Researcher: The surface this nanobody covers on chromosome segregation protein ParM combines a basic helical face with a nearby loop and its flanking strands.

The target sequence is MNKKNRLSKNQKDALFILALLESKNKTNPVAVTKVRSMVESTRAGVLDPSNFRKGIHMLASRGLIEVGRYKDLSLAMKLTSLGRHDAAKIYRERTGEQLDIKNTEDEQITIFDNKEGLHHDI

The starting nanobody is QVQLVESGGGLVQAGDSLRLSCAASGRTFSTLDMGWFRQAPGKERERVASIDRDGSLIDYADSVKGRFTISRDNAKRTLYLQMNTLKPEDTAVYYCAALDDDGNNYWGQGTQVTVSS

Modeller: All structures and changes in binding here come from a computational model, not from measurement. Numbering runs sequentially along each chain rather than by an antibody scheme. Substitutions are always in the binder, and each trial builds on the reference, the best design so far.

Researcher: The first trial is D101S. In CDR3, D101 forms a salt bridge with target R53, rests on target P49 and hydrogen bonds through its backbone to target R36.

Modeller: It ranks worse, and the binder has no reliable placement. Serine may be a poor match for aspartate's shape and charge on this basic surface.

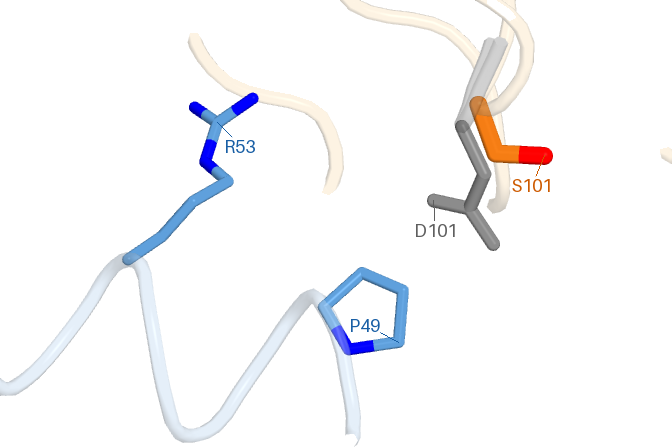
D101S near target P49 and R53, with the old side chain gray, the new one orange and target residues blue. Here and below, any dashes link polar atoms that lie close in one sampled model; the text goes by what most predictions agree on, which may be fewer bonds.

Researcher: What about R53G+L99R? Binder R53, in CDR2, sits near the like-charged target R53, while L99, in CDR3, lies against target L73.

Modeller: The pair underperforms badly in silico, with no dependable pose. Arginine may suit a leucine contact poorly, but glycine could contribute too.

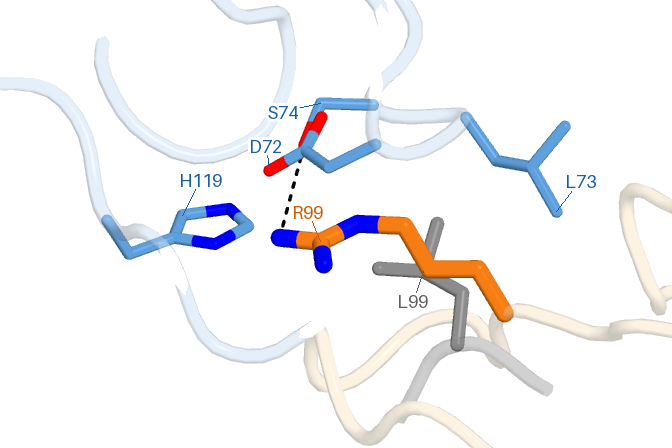
L99R with target D72, L73, S74 and H119.

Researcher: In G35V+L99W, CDR1's G35 only grazes target L73, the residue L99 leans on.

Modeller: This is expected to hurt greatly, and the complex is uncertain. Two larger side chains may crowd L73.

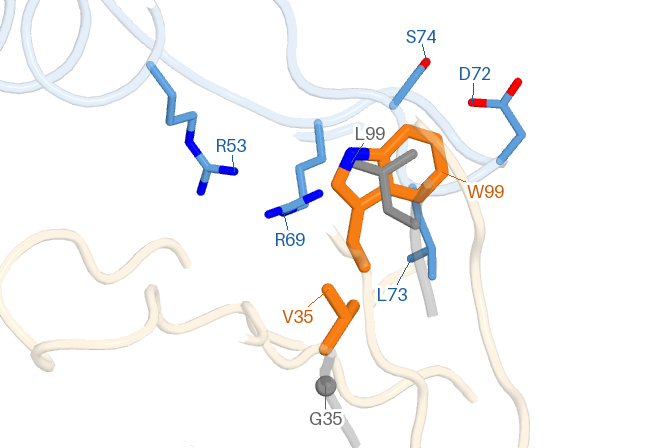
L99W and G35V around target L73.

Researcher: S50G+D101Y? Binder S50, in CDR2, hydrogen bonds to target R69, and D101 pairs with target R53.

Modeller: It ranks far worse, without a convincing pose. Removing two polar partners of the target's arginines is a plausible cause.

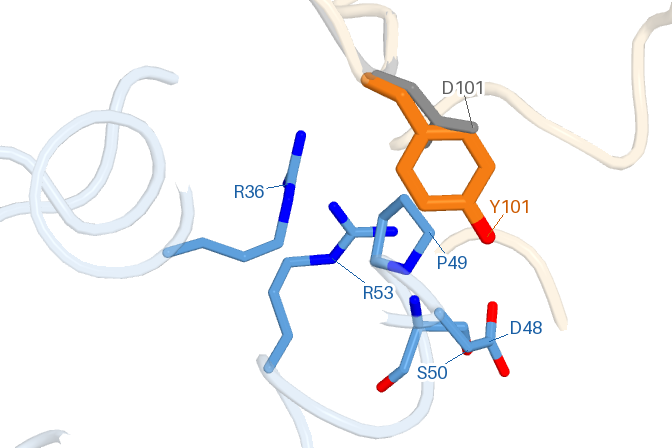
D101Y laid onto the earlier pose, near target R36, P49 and R53.

Researcher: L57I changes a CDR2 leucine that rests against target H57.

Modeller: It outperforms the start in silico and becomes the reference. Isoleucine only brushes H57, so the contacts don't explain the gain.

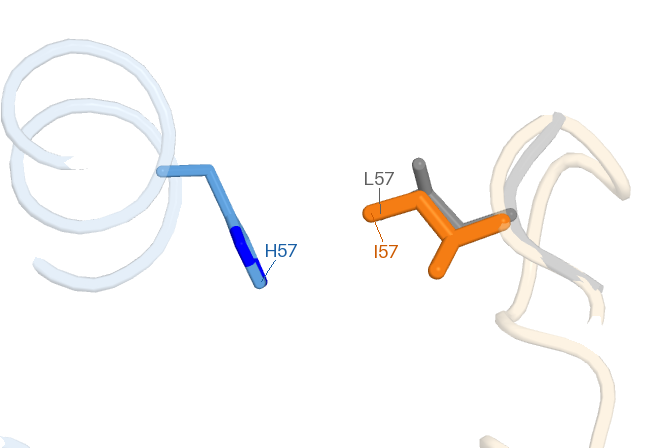
L57I beside target H57, with the old binder laid onto the new pose.

Researcher: Then G35D+L99F, where G35 skims target L73 and L99 contacts target L73 and S74.

Modeller: The variant ranks much worse and has no trustworthy placement. An acid beside a hydrophobic residue, added bulk, or both could be responsible.

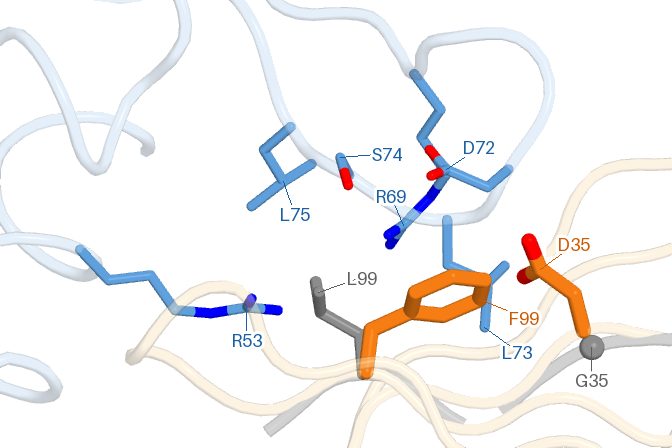
L99F and G35D laid onto the earlier pose around target L73.

Researcher: How does R53Y+D102E fare? Binder R53 presses against target R53, and CDR3's D102 lightly touches target T33 and R36.

Modeller: It ranks better, so both substitutions join the reference. Y53 keeps the contact with target R53, and E102 reaches target P49. New hydrogen bonds link binder T31's backbone to target R53, binder R47 to target Y70's backbone, and D101 to target S50. Relief of charge repulsion may contribute, though this trial cannot divide the credit.

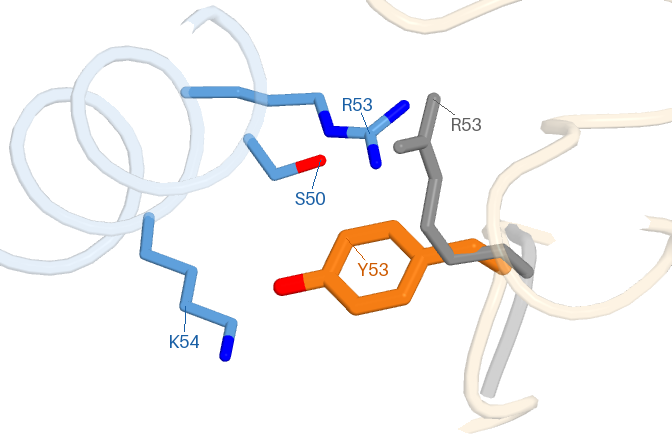
R53Y with target S50, R53 and K54.

Researcher: G35L comes alone, replacing the glycine at the edge of target L73.

Modeller: It is expected to hurt severely, and no clear pose emerges. Together with the valine and aspartate variants, this suggests little room for a side chain here.

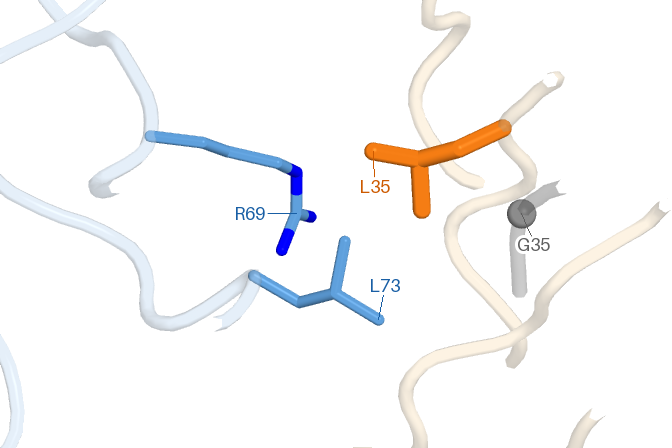
G35L near target R69 and L73.

Researcher: And A98M? This CDR3 alanine has only slight contact with target L73.

Modeller: It underperforms in silico. Methionine hardly reaches L73 either, and the pose shifts. Binder L32 gains contact with target P49 and R53, but the new hydrogen bonds from T31 and R47 disappear. Extra bulk may displace the binder.

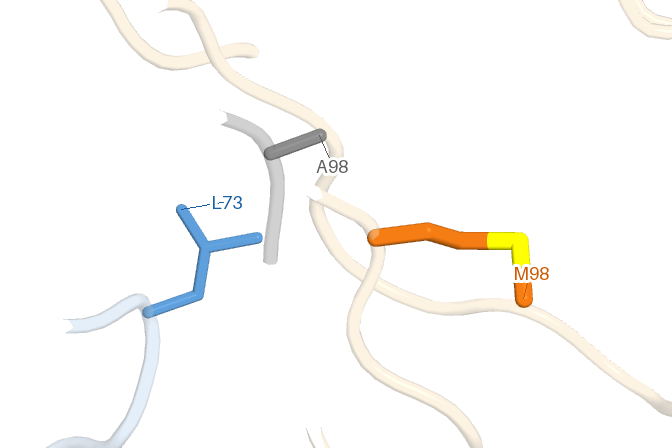
A98M beside target L73.

Researcher: T31E+M34W alters CDR1. T31's backbone hydrogen bonds to target R53, and M34 just brushes target L73.

Modeller: The pair is expected to help and is carried forward. E31 keeps the backbone bond, and W34 remains marginal to the interface. Binder D52 gains a hydrogen bond to target H57, L99 reaches target L75, and D101 bonds to target S50's backbone, while binder D33 loses its salt bridge to target R53. The benefit may be indirect, and neither substitution is isolated.

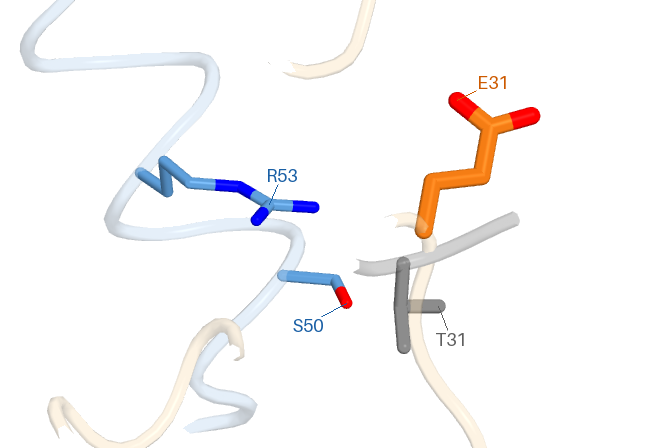
T31E with target S50 and R53.

Researcher: What of Y53R+L99V? Y53 now lies across target R53, K54 and H57, and L99 spans target L73, S74 and L75.

Modeller: It ranks far worse. Arginine again faces target R53, valine retains only L73, and the hydrogen bonds from E31 and D52 go. Repulsion and shorter reach probably both matter.

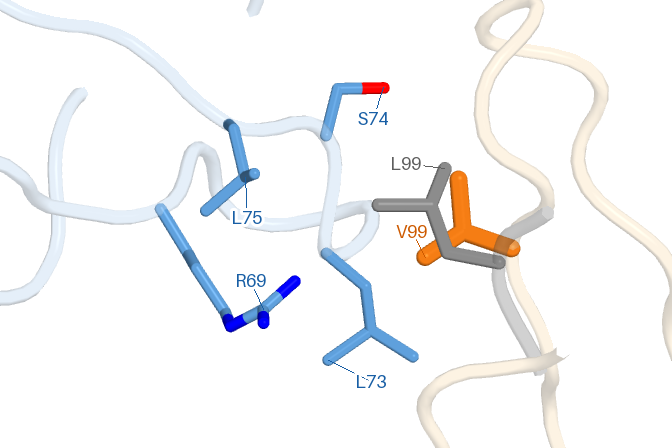
L99V with target R69, L73, S74 and L75.

Researcher: In S50N+A97G, binder S50 by now only skims target R69 and L73, while CDR3's A97 sits against L73.

Modeller: This underperforms heavily in silico, leaving the pose unresolved. Asparagine may crowd the site, or glycine may remove a useful methyl contact.

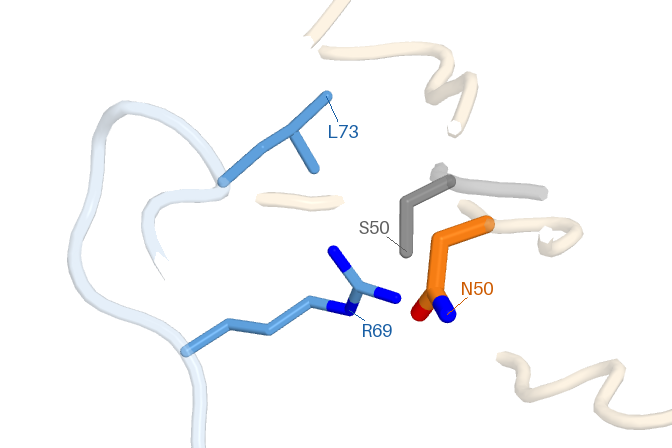
S50N near target R69 and L73.

Researcher: D54L+D101N? CDR2's D54 grazes target H57. D101 contacts target R36, P49, S50 and R53, and lies near the like-charged target D48.

Modeller: It is expected to hurt considerably. L54 finds no stable partner, and N101 keeps only its P49 contact and a hydrogen bond to target S50. Losing two acids may be costly against this basic helix, despite nearby D48.

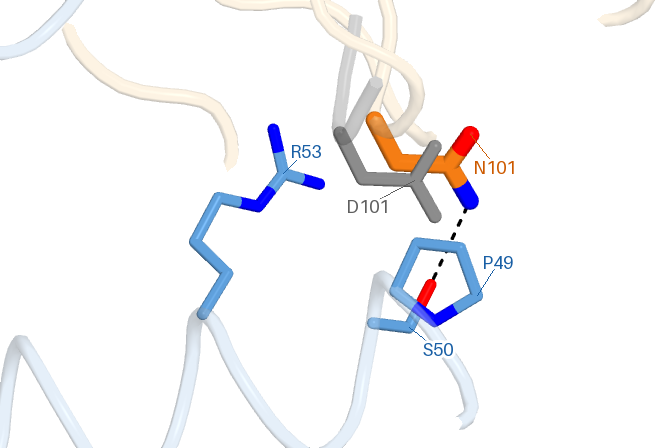
D101N with target P49, S50 and R53.

Researcher: E102D shortens the side chain resting on target P49.

Modeller: It ranks much worse. D102 forms a salt bridge with target R36, and D33 regains its bridge to target R53, but the P49 contact goes, as does D101's packing against R53. Glutamate's extra length appears to seat CDR3 better, which suggests it contributed to the earlier gain.

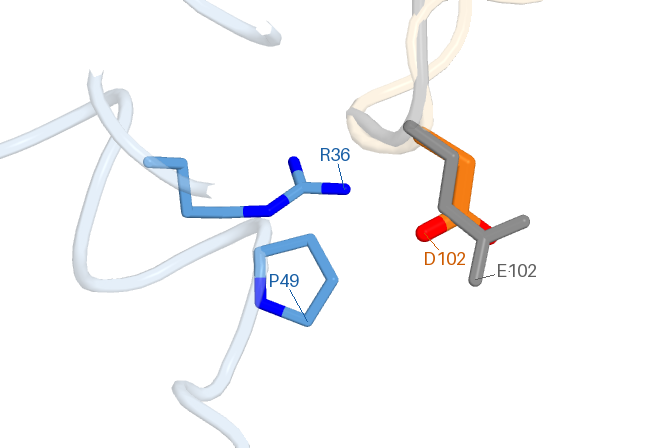
E102D with target R36 and P49.

Researcher: Take Y53E+A98L. Y53 covers target R53, K54 and H57, and A98 borders target L73.

Modeller: The combination underperforms in silico. E53 makes a salt bridge with target R53 and a hydrogen bond to target S50, while L98 stays peripheral. The hydrogen bonds from E31 and D52 are lost. Charge pairing may not replace the ring's coverage, though bulk at 98 could also be responsible, as with methionine.

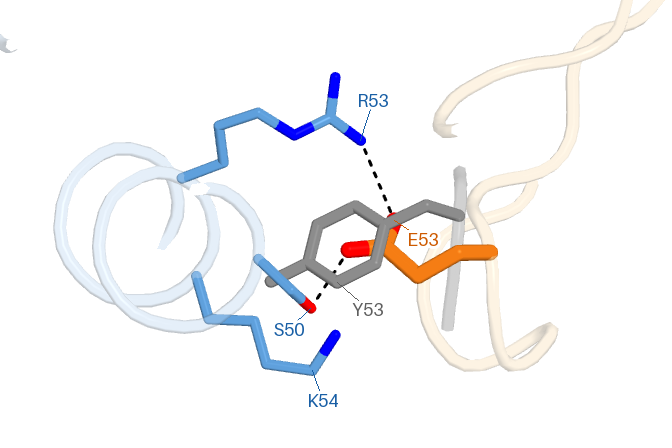
Y53E near target S50, R53 and K54, with the old binder laid onto the new pose.

Researcher: S30D+N105G? CDR1's S30 brushes target S50 and R53. CDR3's N105 hydrogen bonds to target D72, S74 and the backbone of L73.

Modeller: It ranks far worse, and its placement is unreliable. Losing asparagine's network is the likelier cause, although S30D is not tested separately.

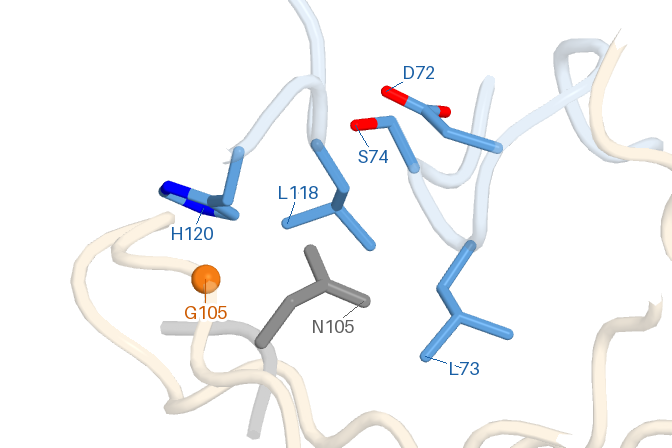
N105G with target D72, L73, S74, L118 and H120.

Researcher: Y53T+S56E replaces the ring over the target helix and a CDR2 serine that hydrogen bonds to target H57.

Modeller: These are expected to hurt substantially. Threonine scarcely reaches target R53, and E56 has no consistent contact. Binder D54 gains a salt bridge with target K54, but D52 loses its bond to H57. A looser hold around H57 may explain the drop.

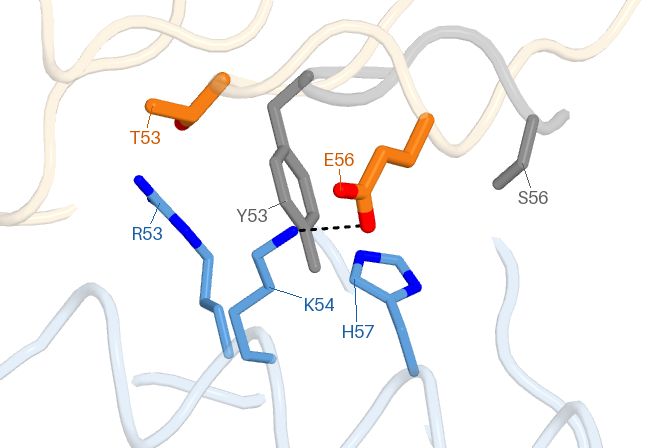
Y53T and S56E with target R53, K54 and H57.

Researcher: And Y53K+G103A? Besides Y53 on the helix, this changes a CDR3 glycine lightly touching target T33 and S74.

Modeller: It underperforms sharply in silico, with no credible pose. Lysine would bring positive charge to target R53 and K54, and alanine might restrict the loop.

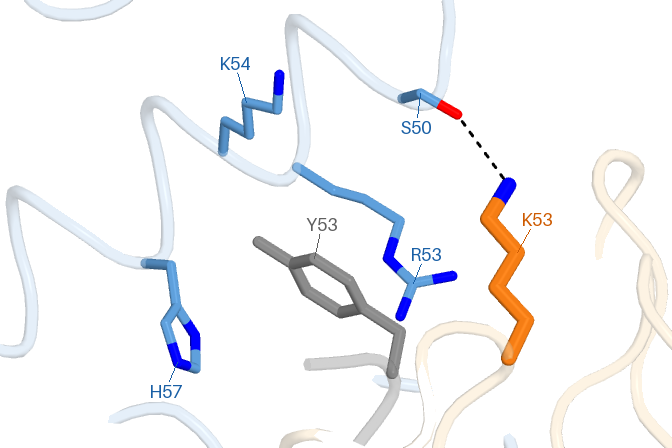
Y53K with target S50, R53, K54 and H57.

Researcher: What about L99R+D101A? L99 covers target L73 through L75, and D101 engages target R36, P49, S50 and R53.

Modeller: It ranks far worse. R99 hydrogen bonds to target S74 but misses L75. A101 keeps the packing and the backbone bond to R36, but not the hydrogen bonds to target S50. Binder A97 loses target L73, and N105 loses target D72. New salt bridges from D33 and D52 apparently cannot offset this disruption around CDR3.

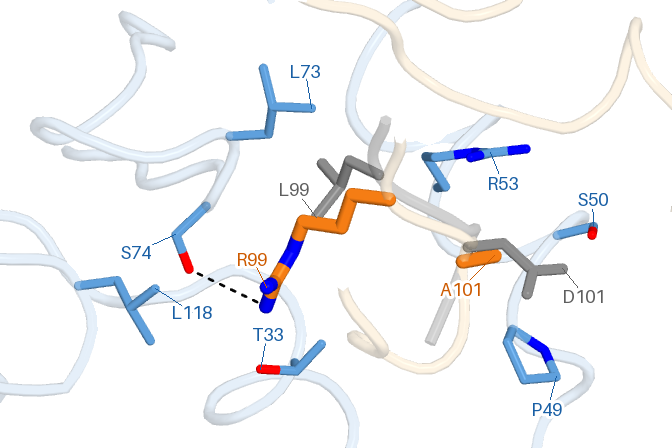
D101A and L99R with target P49, S50, R53, L73 and S74.

Researcher: Which design is best overall?

Modeller: The one carrying T31E+M34W+R53Y+L57I+D102E. It ranks far better than the start, and its predicted interface is confident.

Its sequence is QVQLVESGGGLVQAGDSLRLSCAASGRTFSELDWGWFRQAPGKERERVASIDYDGSIIDYADSVKGRFTISRDNAKRTLYLQMNTLKPEDTAVYYCAALDDEGNNYWGQGTQVTVSS

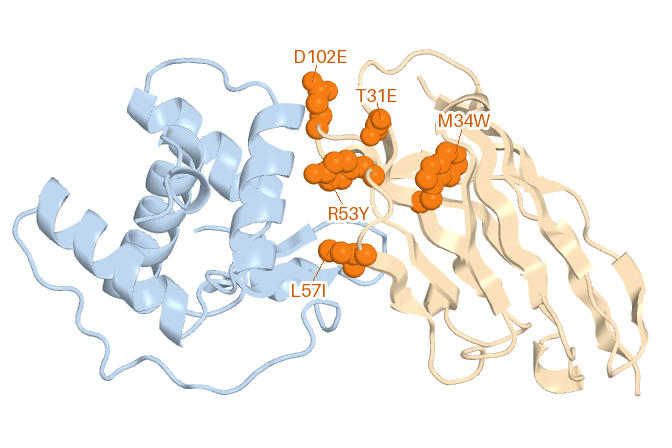
The final complex, with the target pale blue, the binder pale orange and side chains differing from the start as orange spheres.

Researcher: What does this target want from a binder?

Modeller: Around target L73, the predictions favor a close hydrophobic fit from binder F37, A97 and L99, with G35 and A98 left small. Every replacement of L99 ranks worse, though always alongside another substitution. At the same loop, binder N105 supplies hydrogen bonds, W107 rests on target D72, and binder D33 and E44 pair with target R69 and K71.

On the helical face, they favor tyrosine at binder 53 across target R53, K54 and H57, with binder D52 and S56 hydrogen bonding to H57. They also favor aspartate at 101 by target S50 and R53, and glutamate at 102 to reach target P49. E31, W34 and I57 belong to the preferred design for less clear reasons.

They disfavor positive charge at binder 53, added bulk beside target L73, and trading a well-fitted contact for a salt bridge.